The starting design was a helical minibinder of 81 residues, directed against the cell division protein ZapA from an Alphaproteobacteria bacterium.

Target sequence: MGQVSVPVNGRSYAITCDDGQETRIRRLAQYVDAKVAGFVGSVGQVGEARLLLLAALVIADELSDANDALERERGRAENPSNGKGETAGQVAPIAARLQTP

Starting design: SESMKETALRLAKKGSPVALAMFEVLREAAPKGVEPLIYLAEEKENKYKKYVIEHLKLLLDDPRVSEEQKEKIRKAIEKAQ

All structures and binding effects described here came from prediction, and none was measured.

The binder lay against a mostly helical surface of ZapA. From its first helix, M4 rested on target F39, S42 and V43, T7 met target V58, R10 paired with target E62, and K14 paired with target D61 and D65. From its second helix, V18 covered target L57, M22 met target F39 and L54, and V25 and E28 reached target R50. Binder L26, A29 and K32 gathered around target V43. Each design below was made from, and compared with, the best one so far, called the parent.

## Design 1: V18K, E28Q, K32M

The predicted consequence for complex formation was a large loss. No reliable pose emerged, so only the old contacts offered clues. V18K put a charge where valine had covered target L57, E28Q removed the charge that paired with target R50, and K32M altered a neighbor of target V43. Any of these could have contributed.

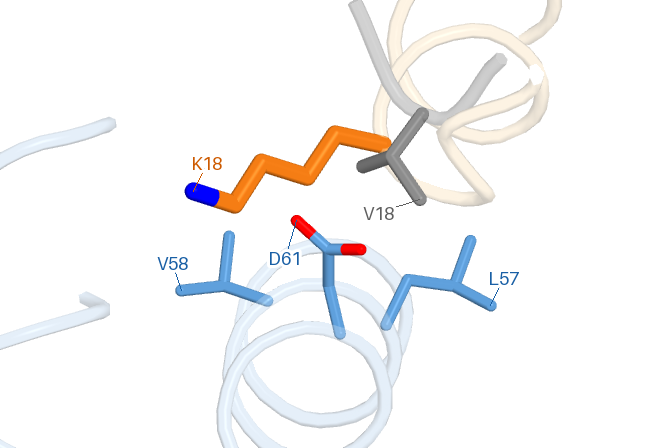
Binder change V18K near target L57, V58 and D61, with the old side chain gray, the new one orange and target residues blue. Dashes in these pictures mark polar contacts in a single prediction; a bond that most other predictions lack is treated as absent in the text.

## Design 2: K5L, L11A, L26M

The likely effect was stronger predicted binding, and this design became the parent. The contacts did not explain why. Position 5 still only grazed target S42, A11 gave up leucine's faint contact with target V58 and D61, and M26 touched target V43 more lightly than leucine had. Binder R10 also lost its salt bridge to target E62.

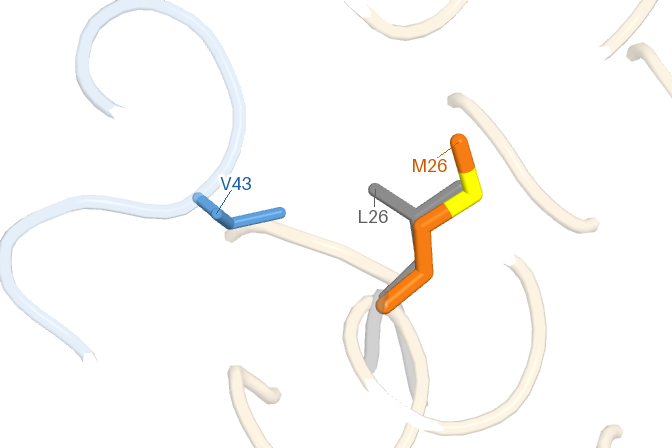
Binder change L26M beside target V43.

## Design 3: K32S

Modelled with the target, this variant seemed a weaker binder. Lysine had lain against target V43, whereas serine only brushed S42 and V43. Lysine's long hydrocarbon stem can cover a nonpolar neighbor, and serine was probably too short to do so.

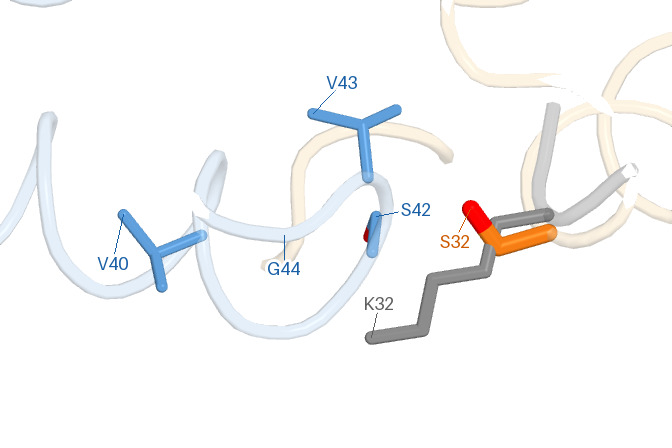
Binder change K32S near target V40, S42, V43 and G44.

## Design 4: M4Q, V18P, A21E

The prediction was a large loss, with no dependable placement on the target. M4Q made a side chain beside target F39 and V43 polar. V18P put proline, which can disturb a helix, against target L57, V58 and D61, while A21E brought a charge near target L54 and L57. Their effects could not be separated.

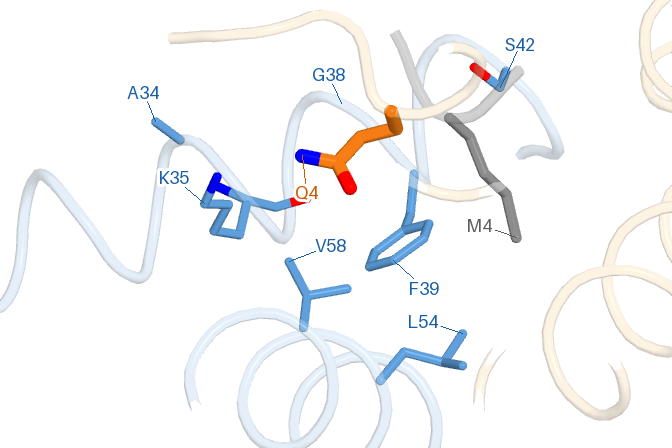
Binder change M4Q amid target residues including G38, F39, S42 and L54.

## Design 5: S3D, K14R, E28D

Binding was expected to be neither stronger nor weaker, so the parent stayed. R14 kept the salt bridges to target D61 and D65, D28 kept the one to target R50, and position 3 remained peripheral. Preserving the charges seemed sufficient, even though binder M4 lost a backbone hydrogen bond to target G38.

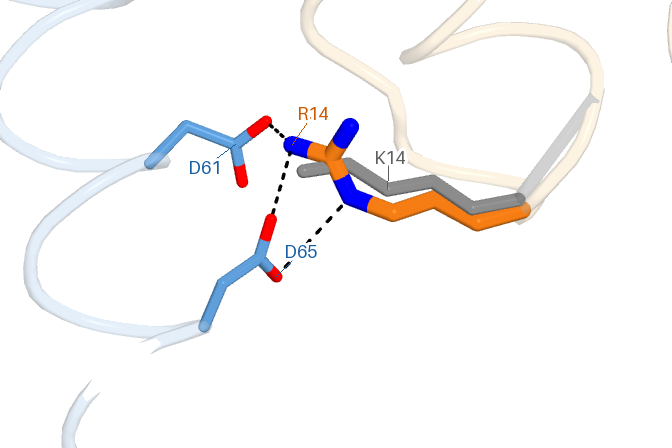
Binder change K14R beside target D61 and D65.

## Design 6: V18A, M22L, K32I

In the model, this variant appeared to bind far more weakly. Valine 18 had contacted target L57, V58 and D61, but alanine merely skimmed D61. L22 kept target L54 while losing F39, and I32 still met target V43. Uncovering the nonpolar patch beneath position 18 was a plausible cause, though it was not tested alone.

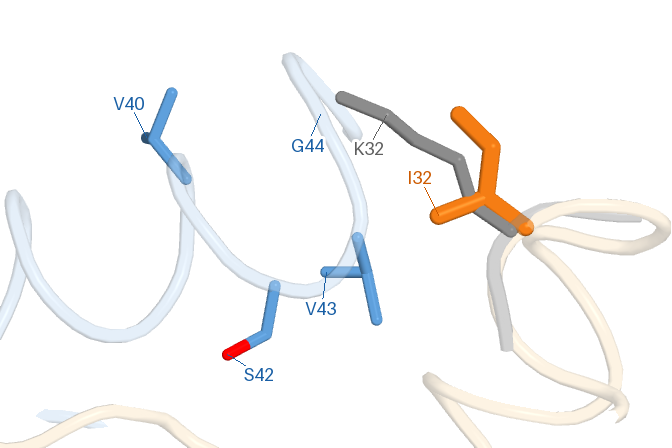
Binder change K32I near target V40, S42, V43 and G44.

## Design 7: L5P

The computed consequence was a gain in binding, and P5 was carried forward. Both leucine and proline only grazed target S42, so contacts gave no explanation. Proline is often tolerated near the start of a helix, and here it may have steadied the backbone next to binder M4.

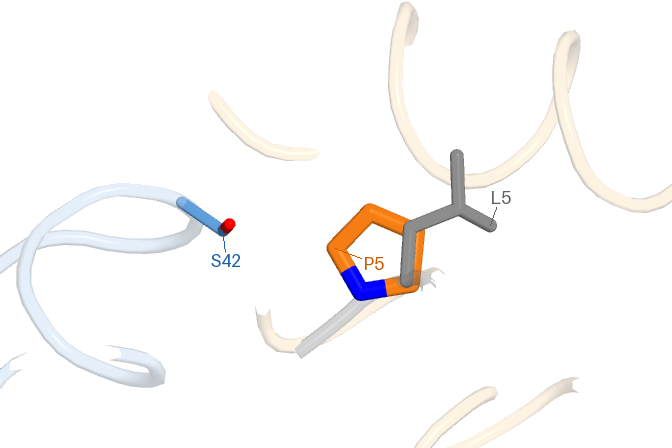
Binder change L5P near target S42.

## Design 8: P5N, K14N, M22W

The predicted effect was much weaker binding, and no credible pose was found. Besides replacing the proline, this design removed the positive charge facing target D61 and D65 and put a bulky ring beside target F39. Lost charge pairing and crowding were both possible causes.

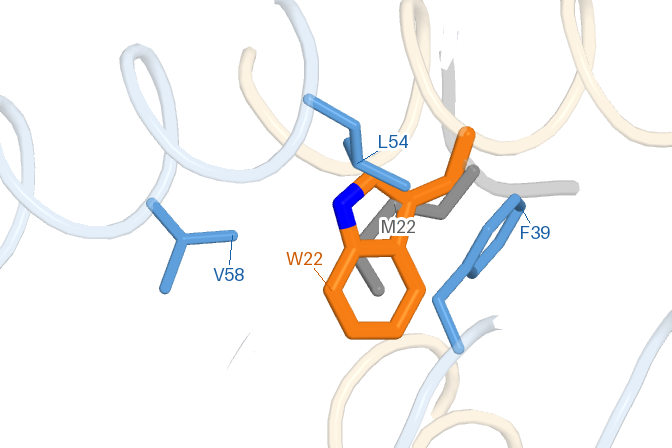
Binder change M22W near target F39, L54 and V58.

## Design 9: E2Y, V18E, E28Y

This variant was modelled as a far weaker binder, with no trustworthy pose. Loop residue E2 had made only fleeting contact with target G38. V18E placed an acid by nonpolar target L57 and V58 and acidic D61, a poor chemical match, while E28Y removed the charge partner of target R50.

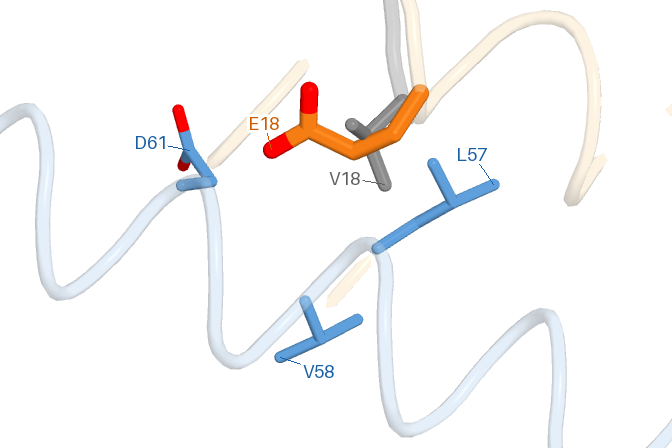
Binder change V18E near target L57, V58 and D61.

## Design 10: A29E

The predicted result was a loss. Glutamate kept alanine's contact with target V43, reached V46 and formed a salt bridge with R50, but binder K32 lost its contacts with target S42 and G44. The larger, charged side chain may have unsettled this corner, which showed that an added salt bridge need not help.

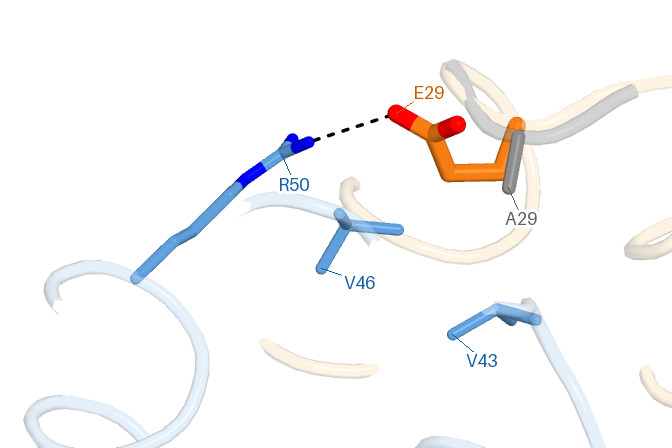
Binder change A29E near target V43, V46 and R50.

## Design 11: M22L, P36S, I53V

Binding was predicted to strengthen, and this design became the parent. In the second helix, position 22 moved from target F39 to L54, and binder V25 shifted from target R50 to V43. S36 stayed marginal near target S42, and position 53 made no lasting target contact. A better nonpolar fit was plausible, but M22L was never isolated and had also appeared in the much weaker design 6.

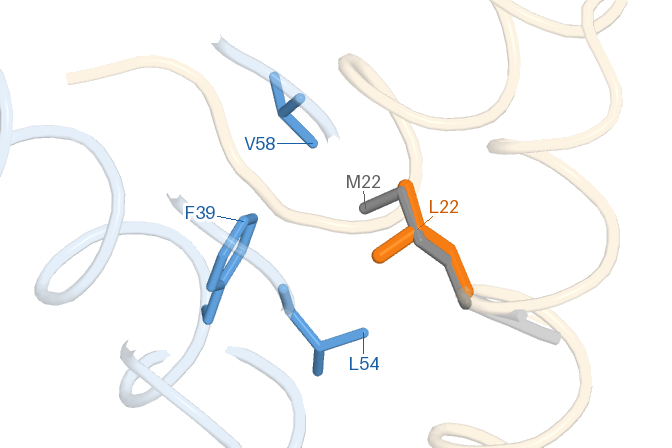
Binder change M22L near target F39, L54 and V58.

## Design 12: M4V

The modelled variant was seemingly a far weaker binder. Valine touched target F39 and S42, but lost methionine's contact with V43 and the backbone hydrogen bonds to G38 and S42. Binder L22 also swung from target L54 to F39. This lone change suggested that the site needed methionine's reach and flexibility as well as its nonpolar character.

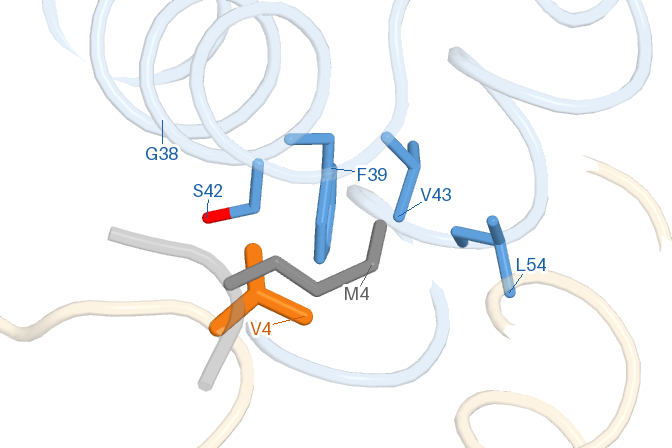
Binder change M4V near target G38, F39, S42, V43 and L54.

## Design 13: V25A, E43N, K57E

The prediction showed essentially no difference, and the changes were not kept. Alanine loosened the contacts of valine 25 with target V43 and L54, while binder positions 43 and 57 had no persistent target contact before or after. Position 25 apparently tolerated a smaller side chain, at least in this combination.

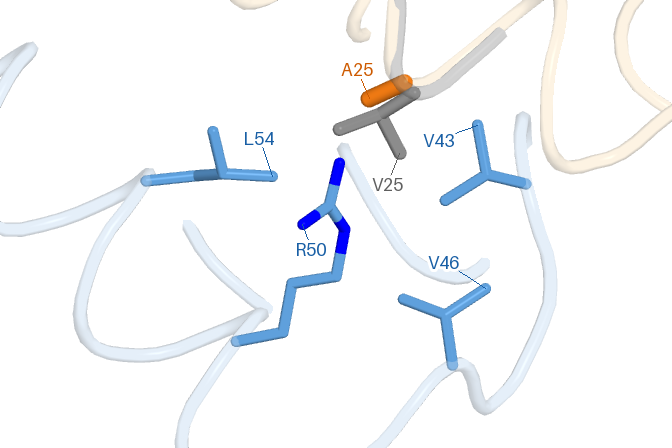
Binder change V25A near target V43, V46, R50 and L54.

## Design 14: K32H

The expected effect was weaker binding. Histidine still met target V43 but no longer reached G44, and binder M4 lost its hydrogen bond to target G38. As with serine, the result suggested that lysine's long, flexible chain suited this edge better.

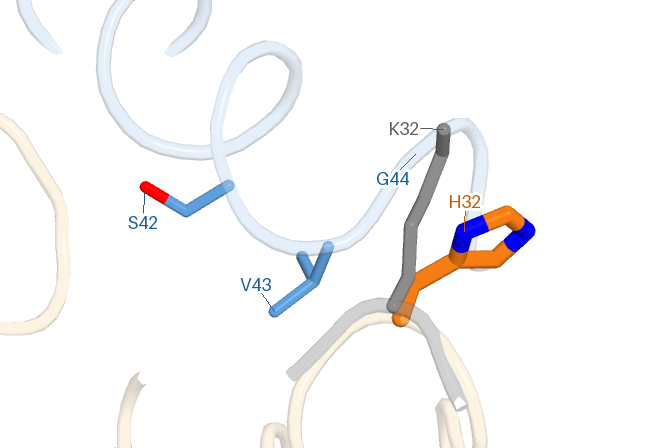
Binder change K32H near target S42, V43 and G44.

## Design 15: M4F, P5K, R10E

This variant looked like a much weaker binder in the model. F4 contacted target F39, S42 and V43 but lacked methionine's backbone hydrogen bonds, and K5 only brushed S42. R10 had regained its salt bridge to target E62 in the parent, whereas E10 made no stable contact. Binder V18 also slipped off target V58. No single change could be blamed.

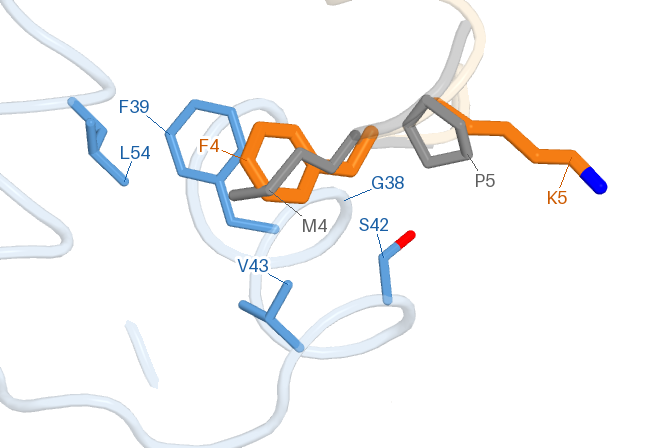
Binder changes M4F and P5K near target G38, F39, S42, V43 and L54.

## Design 16: Y39W

The computed consequence was no real difference, and the parent stayed. Neither ring at this position in the binder's third helix held contact with the target. Binder M4 again lost its hydrogen bond to target G38, suggesting that this bond alone mattered little.

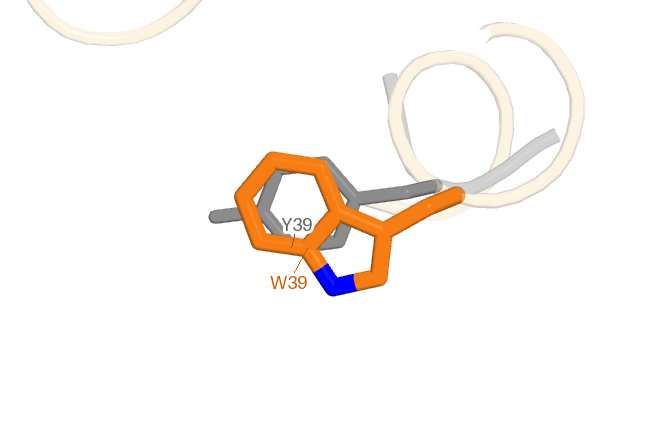
Binder change Y39W, with no target residue close enough to be drawn.

## What the predictions favored

The best design was design 11, which differed from the start by K5P, L11A, M22L, L26M, P36S and I53V. It was predicted to bind far better than the start, with a confidently modelled interface.

Final design: SESMPETALRAAKKGSPVALALFEVMREAAPKGVESLIYLAEEKENKYKKYVVEHLKLLLDDPRVSEEQKEKIRKAIEKAQ

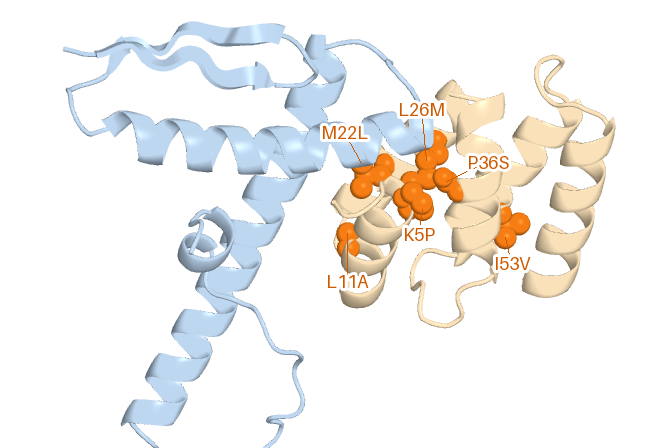
The final complex, with the target pale blue, the binder pale orange and side chains that differ from the start shown as orange spheres.

The predictions favored well-fitted nonpolar side chains over target F39, V43, L54, L57 and V58. Methionine at binder position 4 had the clearest support. Valine at 18 was also favored, since every design replacing it fared far worse, although all carried other changes. Leucine at 22 covered target L54, and proline at 5 improved on leucine. Around target V43, the models preferred small alanine at 29 and long lysine at 32.

At the rim, the favored designs kept positive side chains at binder positions 10 and 14, facing target E62, D61 and D65, and an acid at 28, facing target R50. The predictions argued against shortening positions 4 or 32, placing glutamate at 29 and, less directly, putting charge or proline at 18.